The target is a bacterial hemerythrin domain-containing protein.

Target sequence: MPPAALTIIRDEHRTLTAVLQGLQFLVKDVRDREIAPDFELFTIILDYIDVFPDRFHHPKENDHLFKRLRARTREADAVLDELEAEHAQGERLIHELRHALALWRVSGREGLAGFARAVDGYVDLHWTHMRKEEDVVMPLAERALAPEDWAAIDAAFRANDDPVFGAKPGQEFRRLFQLIVNLAPPPLGVGEAREAPKR

Starting minibinder sequence: MSRETEKFKMLINMLESNVDFLLKYGNLSDEEKKELLELLLELYEKAEKYFESNGEDEDAKEVKKAIRKVKRKLR

Predicted structure:
Amino acid sequence: MPPAALTIIRDEHRTLTAVLQGLQFLVKDVRDREIAPDFELFTIILDYIDVFPDRFHHPKENDHLFKRLRARTREADAVLDELEAEHAQGERLIHELRHALALWRVSGREGLAGFARAVDGYVDLHWTHMRKEEDVVMPLAERALAPEDWAAIDAAFRANDDPVFGAKPGQEFRRLFQLIVNLAPPPLGVGEAREAPKR
Amino acid sequence: MSRETEKFKMLINMLESNVDFLLKYGNLSDEEKKELLELLLELYEKAEKYFESNGEDEDAKEVKKAIRKVKRKLR
């Protein structure tokens, strides 16, 4: 039977990827169409990604999957060192993203390029990171980990004290969902009433 | 495909992925699951109207399937 933790990790990666792709698209849309940015939307997206990878996803990998893999083999040590450093870098990049967003809000158009570059850097980090986990670490873990390792890792990845579903992180997701529903094009909250492109 | 249609599809994908994750792994109460599904249904119904109004027939067909699936889950 495939380990449940690997399925959960792949689903977490897919979920994060969808948000990161959306973030990149929205920034590119503002730049390419020269439209007014929705700073509240960007703020809420950053609030969400501050919680999901750093507080929910990465600690389970570091404290359970990676720790047990290091105990079973040294073959993964170099890639695990890279991945753990990238988790810490991602935390710093979130702060840089918030700073870049604040600068964009104050500086107008000149700040857009800085924010877009920060978004691209953050997304590129995570894209490369998730690829290493799925392509290098997961096959090594499947070969090296014993059934008792998988039982412990699976339990950790199923644990019910996830901040995403607690009071504050759950509110961030609900805010994001509601805001996006209201922003969708007509018959929606902001679309057709403003200005529609014509053919 | 218009840029607005492309934007709407991207936003749907973002929200769908997160709702699917929460329903699978969130250990949600029955009431919490219902709230998420009702919100997703609201998104899909707005999307259906948008796609039909803009002649995006294939996208409208896909979202109609999604609406049926969500409604079954809400039963």
């Amino acid at each position: 039977m495939p380990p449940a933790a690997l399925t959960i990790i792949r689903d977490e990666h897919r979920t994060l990827t969808a948000v990161l792709q959306g973030l990149q698209f929205l920034v590119k849309d503002v730049r390419d169409r020269e439209i007014a940015p929705d700073f509240e939307l960007f703020t809420i997206i950053l609030d969400y990604i501050d919680v999901f990878p750093d507080r929910f996803h990465h600690p389970k990998e570091n404290d359970h999957l990676f720790k047990r893999l290091r105990a079973r083999t040294r073959e993964a040590d170099a890639v695990l060192d890279e991945l753990e450093a990238e988790h810490a870098q991602g935390e710093r990049l979130i702060h840089e993203l918030r700073h870049a967003l604040a600068l964009w809000r104050v500086s107008g158009r000149e700040g857009l390029a800085g924010f877009a570059r920060a978004v691209d850097g953050y997304v590129d980090l995570h894209w490369t990171h998730m690829r290493k986990e799925e392509d290098v670490v997961m096959p090594l873990a499947e070969r090296a980990l014993a059934p008792e390792d998988w039982a412990a890792i699976d339990a950790a990845f199923r644990a019910n004290d996830d901040p995403v579903f607690g009071a504050k992180p759950g509110q961030e997701f609900r805010r994001l969902f509601q805001l996006i529903v209201n922003l969708a094009p007509p018959p929606l909250g902001v679309g057709e009433a403003r200005e529609a492109p014509k053919r | 495909m218009s840029r607005e249609t492309e934007k709407f599809k991207m936003l749907i994908n973002m929200l769908e992925s997160n709702v699917d994750f929460l329903l699978k792994y969130g250990n949600l109460s029955d009431e919490e699951k219902k709230e998420l599904l009702e919100l997703l249904l609201e998104l899909y119904e707005k999307a259906e109207k948008y796609f039909e109004s803009n002649g995006e027939d294939e996208d409208a067909k896909e979202v109609k399937k999604a609406i049926r699936k969500v409604k079954r889950k809400l039963r």

All structures and binding changes described here were predicted computationally, and none was confirmed by measurement.

## Trial 1: M10L and L15I

Together, M10L and L15I were predicted to leave binding about the same. The binder's Met10 had touched target Gly22, Phe25 and Leu26, while leucine reached only Phe25. Binder Ile15 kept target Phe177 and Ile180 and added Phe173, so losses and gains may have balanced. The starting design remained the parent sequence, the best so far and the basis for the next swap.

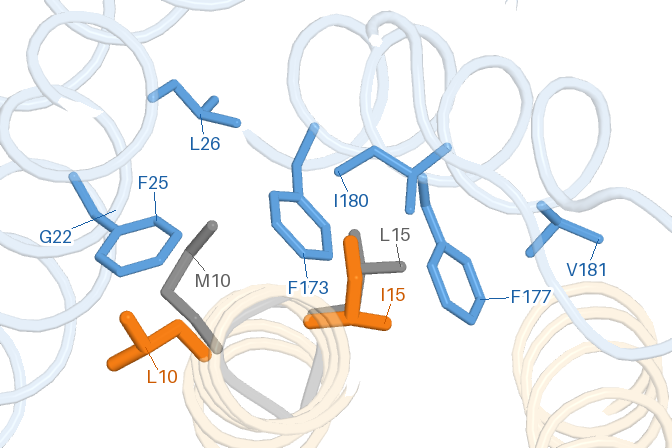
M10L and L15I, with old side chains in gray, new ones in orange, and target residues including Phe25 and Phe177 in blue. Only one of the repeated predictions is pictured each time, with dashes for its possible hydrogen bonds; the text follows the consensus of the predictions, so the two can differ.

## Trial 2: R3N

R3N made little difference to predicted binding and was not kept. The binder's Arg3 had formed salt bridges with target Asp29 and Asp32, whereas the short, neutral asparagine only grazed that area. Those bridges apparently contributed little, as is common where water competes for charged groups.

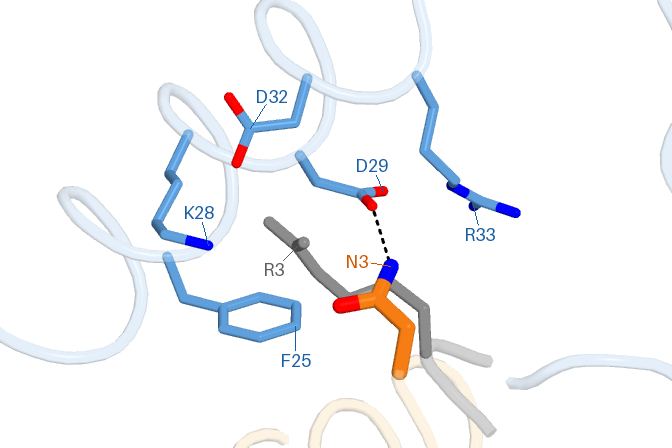
R3N beside target Phe25, Asp29, Asp32 and Arg33.

## Trial 3: K7E and N27E

The pair K7E and N27E was predicted to weaken binding. The binder's Lys7 had made a salt bridge with target Asp29, and glutamate put two negative charges close together instead. In the binder's loop, Glu27 hydrogen-bonded to target Asn160, and the whole binder shifted. Repulsion is a plausible cause, though neither swap was tried alone.

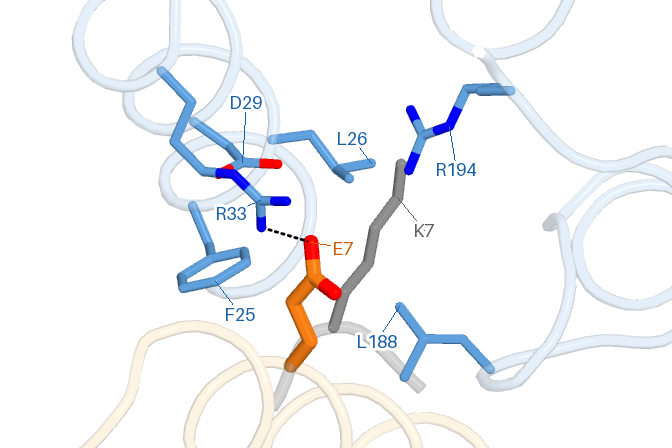
K7E near target Phe25, Asp29 and Leu188.

## Trial 4: L15Y and K24Y

Combining L15Y with K24Y weakened predicted binding. Binder Tyr15 met the same target residues as leucine, Phe177 and Ile180, so its bulk brought no new partners. Binder Tyr24 gave up lysine's salt bridge to target Asp11 and found no stable replacement. Either change could have been responsible.

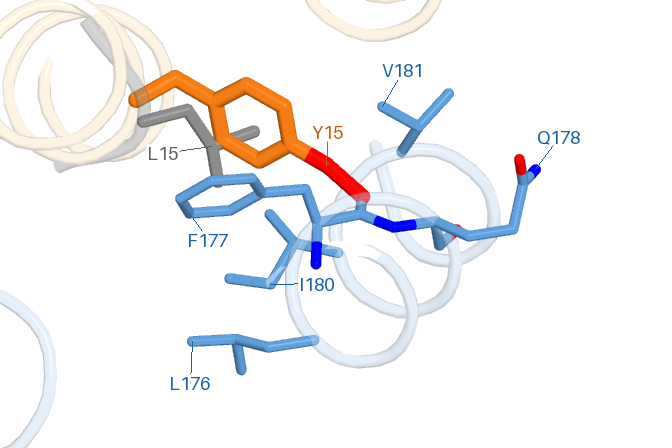
L15Y against target Phe177 and Ile180.

## Trial 5: L22W

L22W was predicted to strengthen binding greatly. On the binder's first helix, Leu22 had rested against target Phe165 and Phe173. Tryptophan kept Phe173, reached target Phe52, Phe56, Pro169 and Gly170, and hydrogen-bonded to target Tyr48.

The indole ring probably suited this aromatic pocket because it combines a broad hydrophobic face with an NH group that can donate a hydrogen bond. Leucine is smaller and has no such donor in its side chain. This design became the parent sequence.

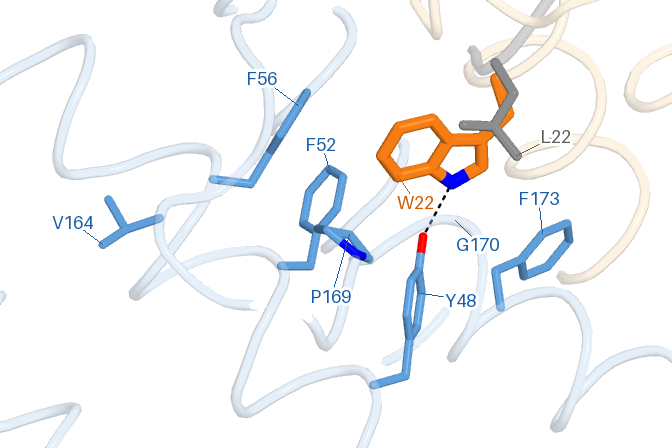
L22W among target Tyr48, Phe52, Phe56 and Phe173.

## Trial 6: K24W and Y50L

With K24W and Y50L, binding was predicted to weaken sharply. The binder lost both the salt bridge from Lys24 to target Asp11 and the contact of Tyr50, on its second helix, with target Pro185 and Pro186. Neither replacement held on to the target. Aromatic rings often sit well against proline, so both losses may have mattered.

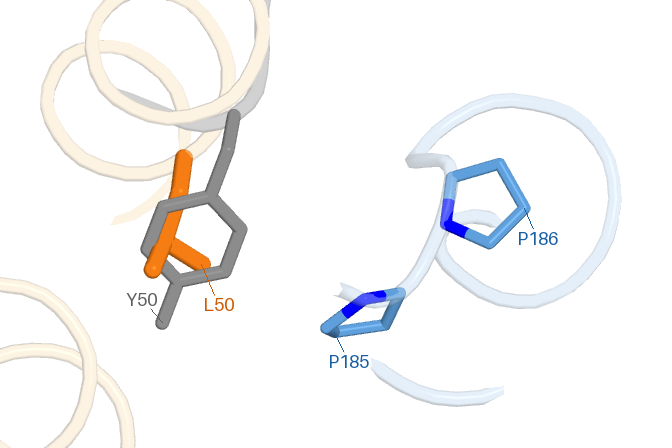
Y50L beside target Pro185 and Pro186.

## Trial 7: L15F

On its own, L15F was predicted to weaken binding. Phenylalanine kept target Phe177 and Ile180 but traded Phe173 for Val181. Nearby, binder Val19 lost target Phe173, and binder Leu40 lost target Phe177. The larger ring may have disturbed its neighbors' fit, which would also be consistent with the earlier tyrosine result.

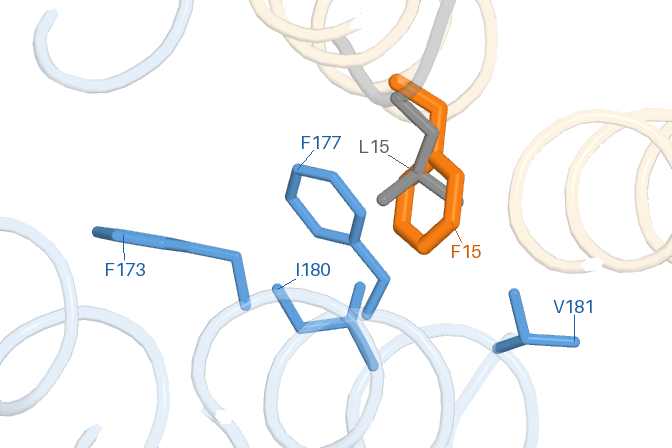
L15F among target Phe173, Phe177, Ile180 and Val181.

## Trial 8: N18E

A large drop in predicted binding followed N18E. The binder's Asn18 had lain against target Thr15, Tyr48 and Phe173, with a hydrogen bond to Tyr48. Glutamate preserved all of this and added target Val19, so its contacts do not explain the drop. One possibility is the cost of burying a charge in largely nonpolar surroundings.

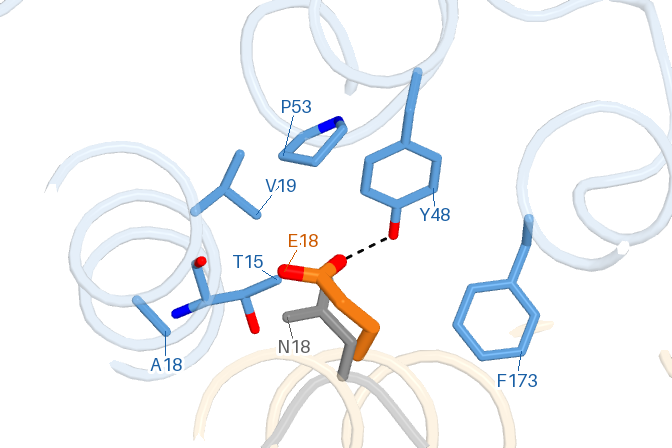
N18E near target Thr15, Val19, Tyr48 and Phe173.

## Trial 9: M14Q and Y50M

M14Q and Y50M were predicted to weaken binding severely. In the parent sequence, Met14 covered target Ala18 and Val19, while Tyr50 lay on target Pro185 and Pro186. The variant could not be placed reliably on the target, leaving its contacts unknown. A polar amide on a hydrophobic patch and the loss of an aromatic ring are both possible causes.

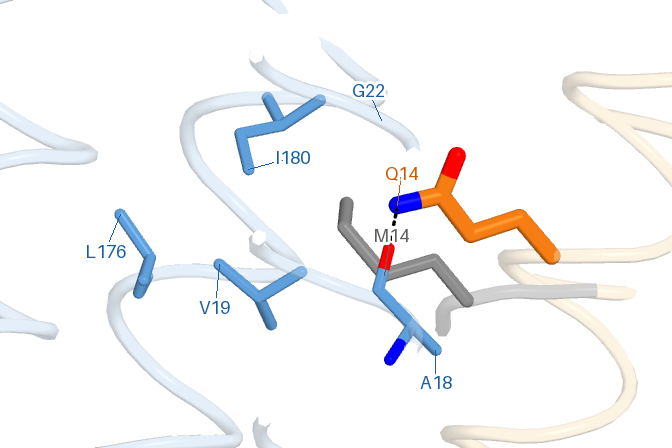
M14Q with target Ala18, Val19 and Gly22.

## Trial 10: F21I

Predicted binding was much weaker after F21I. The binder's Phe21 had spanned target Asp11, Glu12, Thr15, Phe52 and Phe56, and isoleucine retained all but Phe56. The shorter, branched side chain probably could not match a flat ring's reach into the target's aromatic cluster.

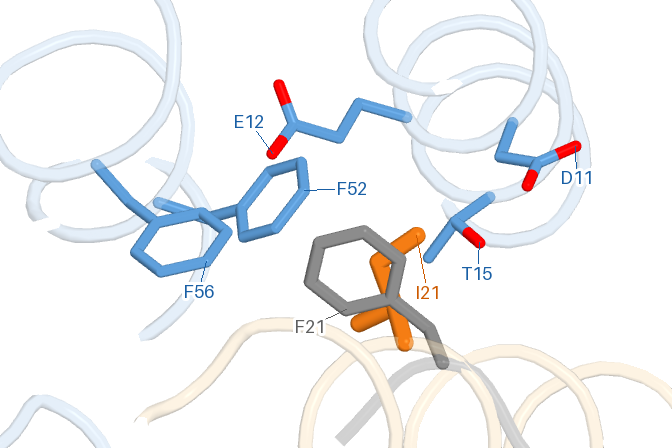
F21I facing target Thr15, Phe52 and Phe56.

## Trial 11: N18Q

N18Q left predicted binding essentially unchanged and was not carried forward. Glutamine kept the hydrogen bond to target Tyr48, added one to the backbone of target Thr15, and touched target Val19 and Phe177 in place of Phe173. Since glutamine is close to glutamate in shape but neutral, this supports charge as the problem with N18E.

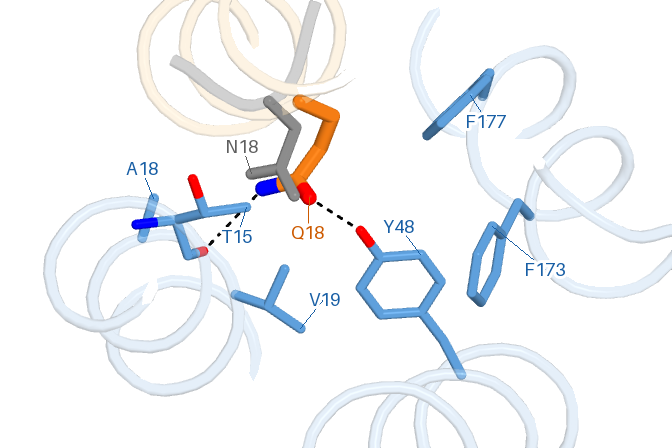
N18Q beside target Thr15, Tyr48 and Phe177.

## Trial 12: N18R and F21M

Pairing N18R with F21M was predicted to weaken binding greatly. Binder Arg18 touched only target Tyr48, without the hydrogen bond, while binder Met21 missed target Phe56, as isoleucine had. The binder also moved on the target. Both swaps echoed earlier losses, but their shares cannot be separated.

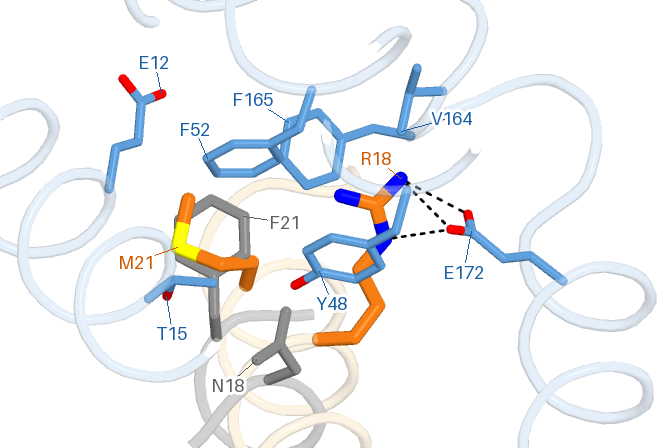
N18R and F21M near target Glu12, Thr15, Tyr48 and Phe52.

## Trial 13: W22L and L39E

W22L with L39E weakened predicted binding. Back as leucine, binder position 22 touched only target Phe173, losing the rest of the pocket and the hydrogen bond to target Tyr48. Binder Glu39 stayed against target Phe177 and gained a salt bridge to target Arg174, which apparently could not make up for the missing tryptophan.

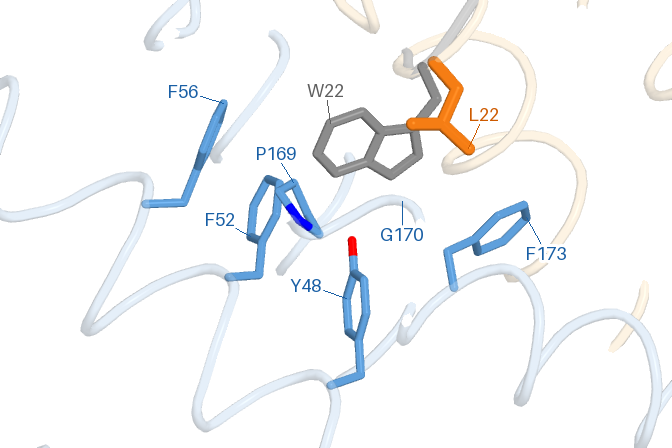
W22L among target Tyr48, Phe52, Phe56 and Phe173.

## Trial 14: K7R and W22L

The swaps K7R and W22L were predicted to weaken binding by a wide margin. Binder Arg7 preserved the salt bridge to target Asp29 but lost lysine's contact with target Leu26 and its hydrogen bond to the backbone of target Leu188. Binder Leu22 again reached only target Phe173. Given trial 5, removing tryptophan probably explains much of the loss.

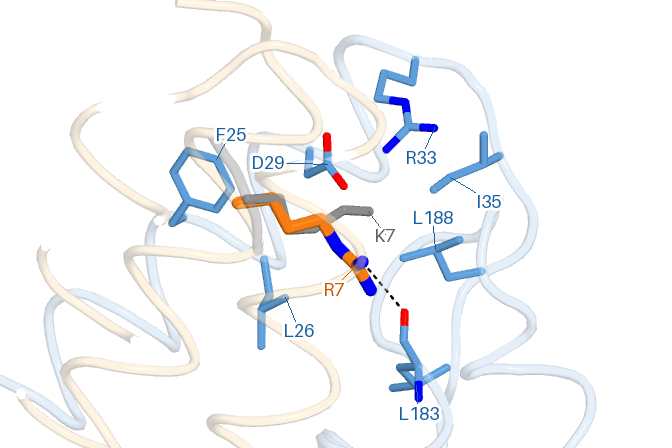
K7R near target Phe25, Leu26, Asp29 and Leu188.

## Trial 15: L15V and S17T

Together, L15V and S17T were predicted to strengthen binding. Binder Val15 let go of target Phe173 but kept Phe177 and Ile180. Binder Ser17 had only brushed the target, whereas threonine, with its extra methyl group, settled against target Arg14 and Ala18. Binder Asn18 also gained a hydrogen bond to the backbone of target Thr15.

The first helix may have seated more snugly, though neither swap can take the credit alone. Both joined Trp22 in the new parent sequence.

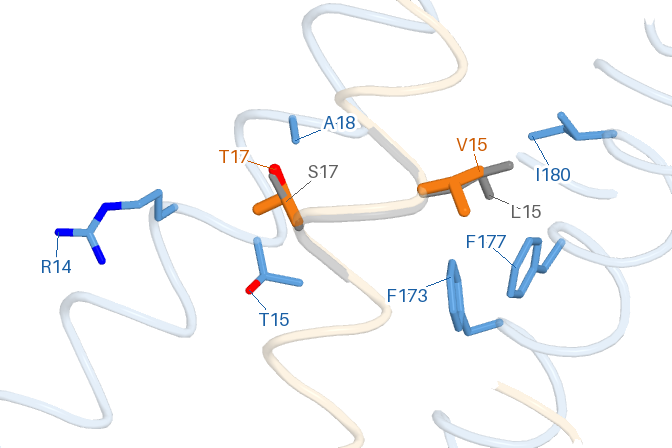
L15V and S17T with target Arg14, Ala18, Phe177 and Ile180.

## Trial 16: W22Q and L43V

Binding was predicted to weaken steeply with W22Q and L43V. Binder Gln22 lost tryptophan's hold on the pocket and only skimmed target Phe52 and Phe165. Binder position 43 switched from target Val181 to Ile180, and the binder shifted. Glutamine can donate a hydrogen bond but offers no ring surface, a likely contributor to the loss.

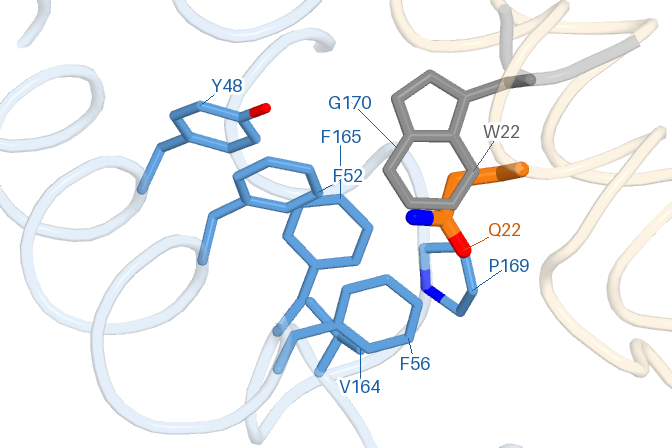
W22Q near target Tyr48, Phe52 and Phe165.

## Trial 17: F21Y and K46I

F21Y plus K46I was predicted to weaken binding. Binder Tyr21 gained hydrogen bonds to target Glu12 and Asn160 but, like isoleucine and methionine, lost target Phe56. Binder Lys46 had touched target Ala184 and hydrogen-bonded to the backbone of target Val181, whereas isoleucine met target Leu188. The new hydrogen bonds seemingly did not repay these losses.

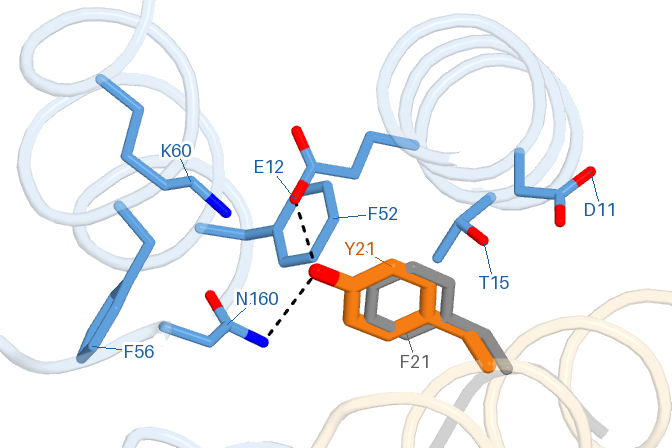
F21Y among target Glu12, Phe52, Phe56 and Asn160.

## Trial 18: N18P and W22F

N18P combined with W22F weakened predicted binding. Both binder positions lost their hydrogen bonds to target Tyr48, and the binder changed position. Binder Phe22 touched target Phe52, Phe173 and Phe177 but missed Phe56, Pro169 and Gly170. Proline, which lacks a backbone NH, may also have strained the helix.

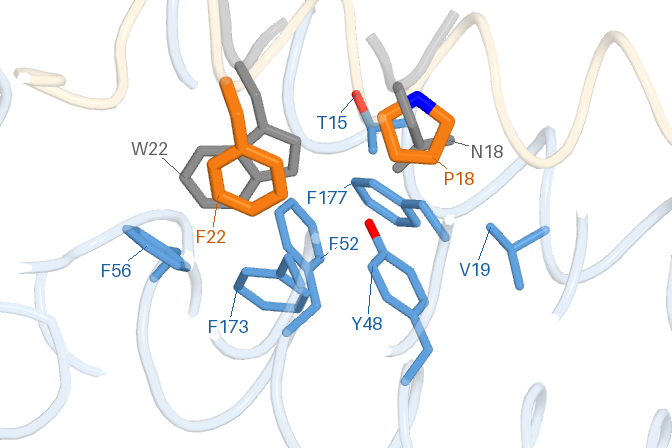
N18P and W22F beside target Thr15, Tyr48, Phe52 and Phe173.

## The final design

The best design came from trial 15. It carried L15V, S17T and L22W and was predicted to bind far more strongly than the start, with a confidently modelled interface.

Final sequence: MSRETEKFKMLINMVETNVDFWLKYGNLSDEEKKELLELLLELYEKAEKYFESNGEDEDAKEVKKAIRKVKRKLR

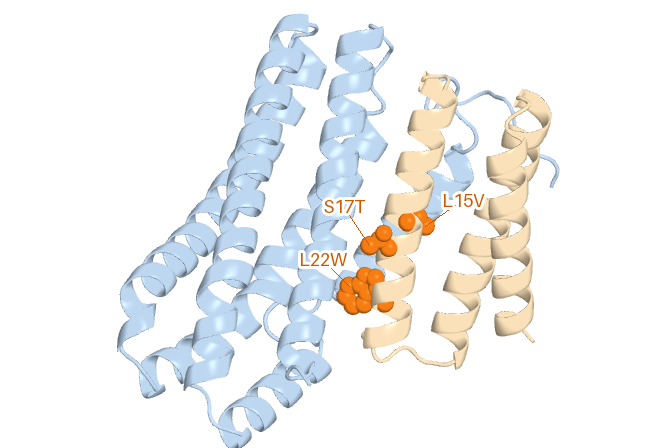
The final complex, with the target in pale blue, the binder in pale orange and the side chains from L15V, S17T and L22W as orange spheres.

## What this target wants

The predictions favor an interface centered on the binder's first helix, with Trp22 and Phe21 against target Phe52 and Phe56. Tryptophan gave the clearest single gain, and every design that replaced either residue fared worse. Binder position 18 favors a neutral amide, asparagine or glutamine, that can hydrogen-bond to target Tyr48. Binder position 15 favors a compact aliphatic side chain, with valine doing best when paired with Thr17.

Around that center, the evidence comes from paired swaps and is less certain. It favors keeping binder Lys7 and Lys24 opposite target Asp29 and Asp11, binder Met14 on its hydrophobic patch, and binder Tyr50 against the target's proline-rich loop. The binder's Arg3 appeared dispensable.

On the binder, the predictions argue against a charge at position 18, an aromatic ring at 15 and probably an acid at 7. They also discourage giving up aromatic packing at the center for extra hydrogen bonds or salt bridges.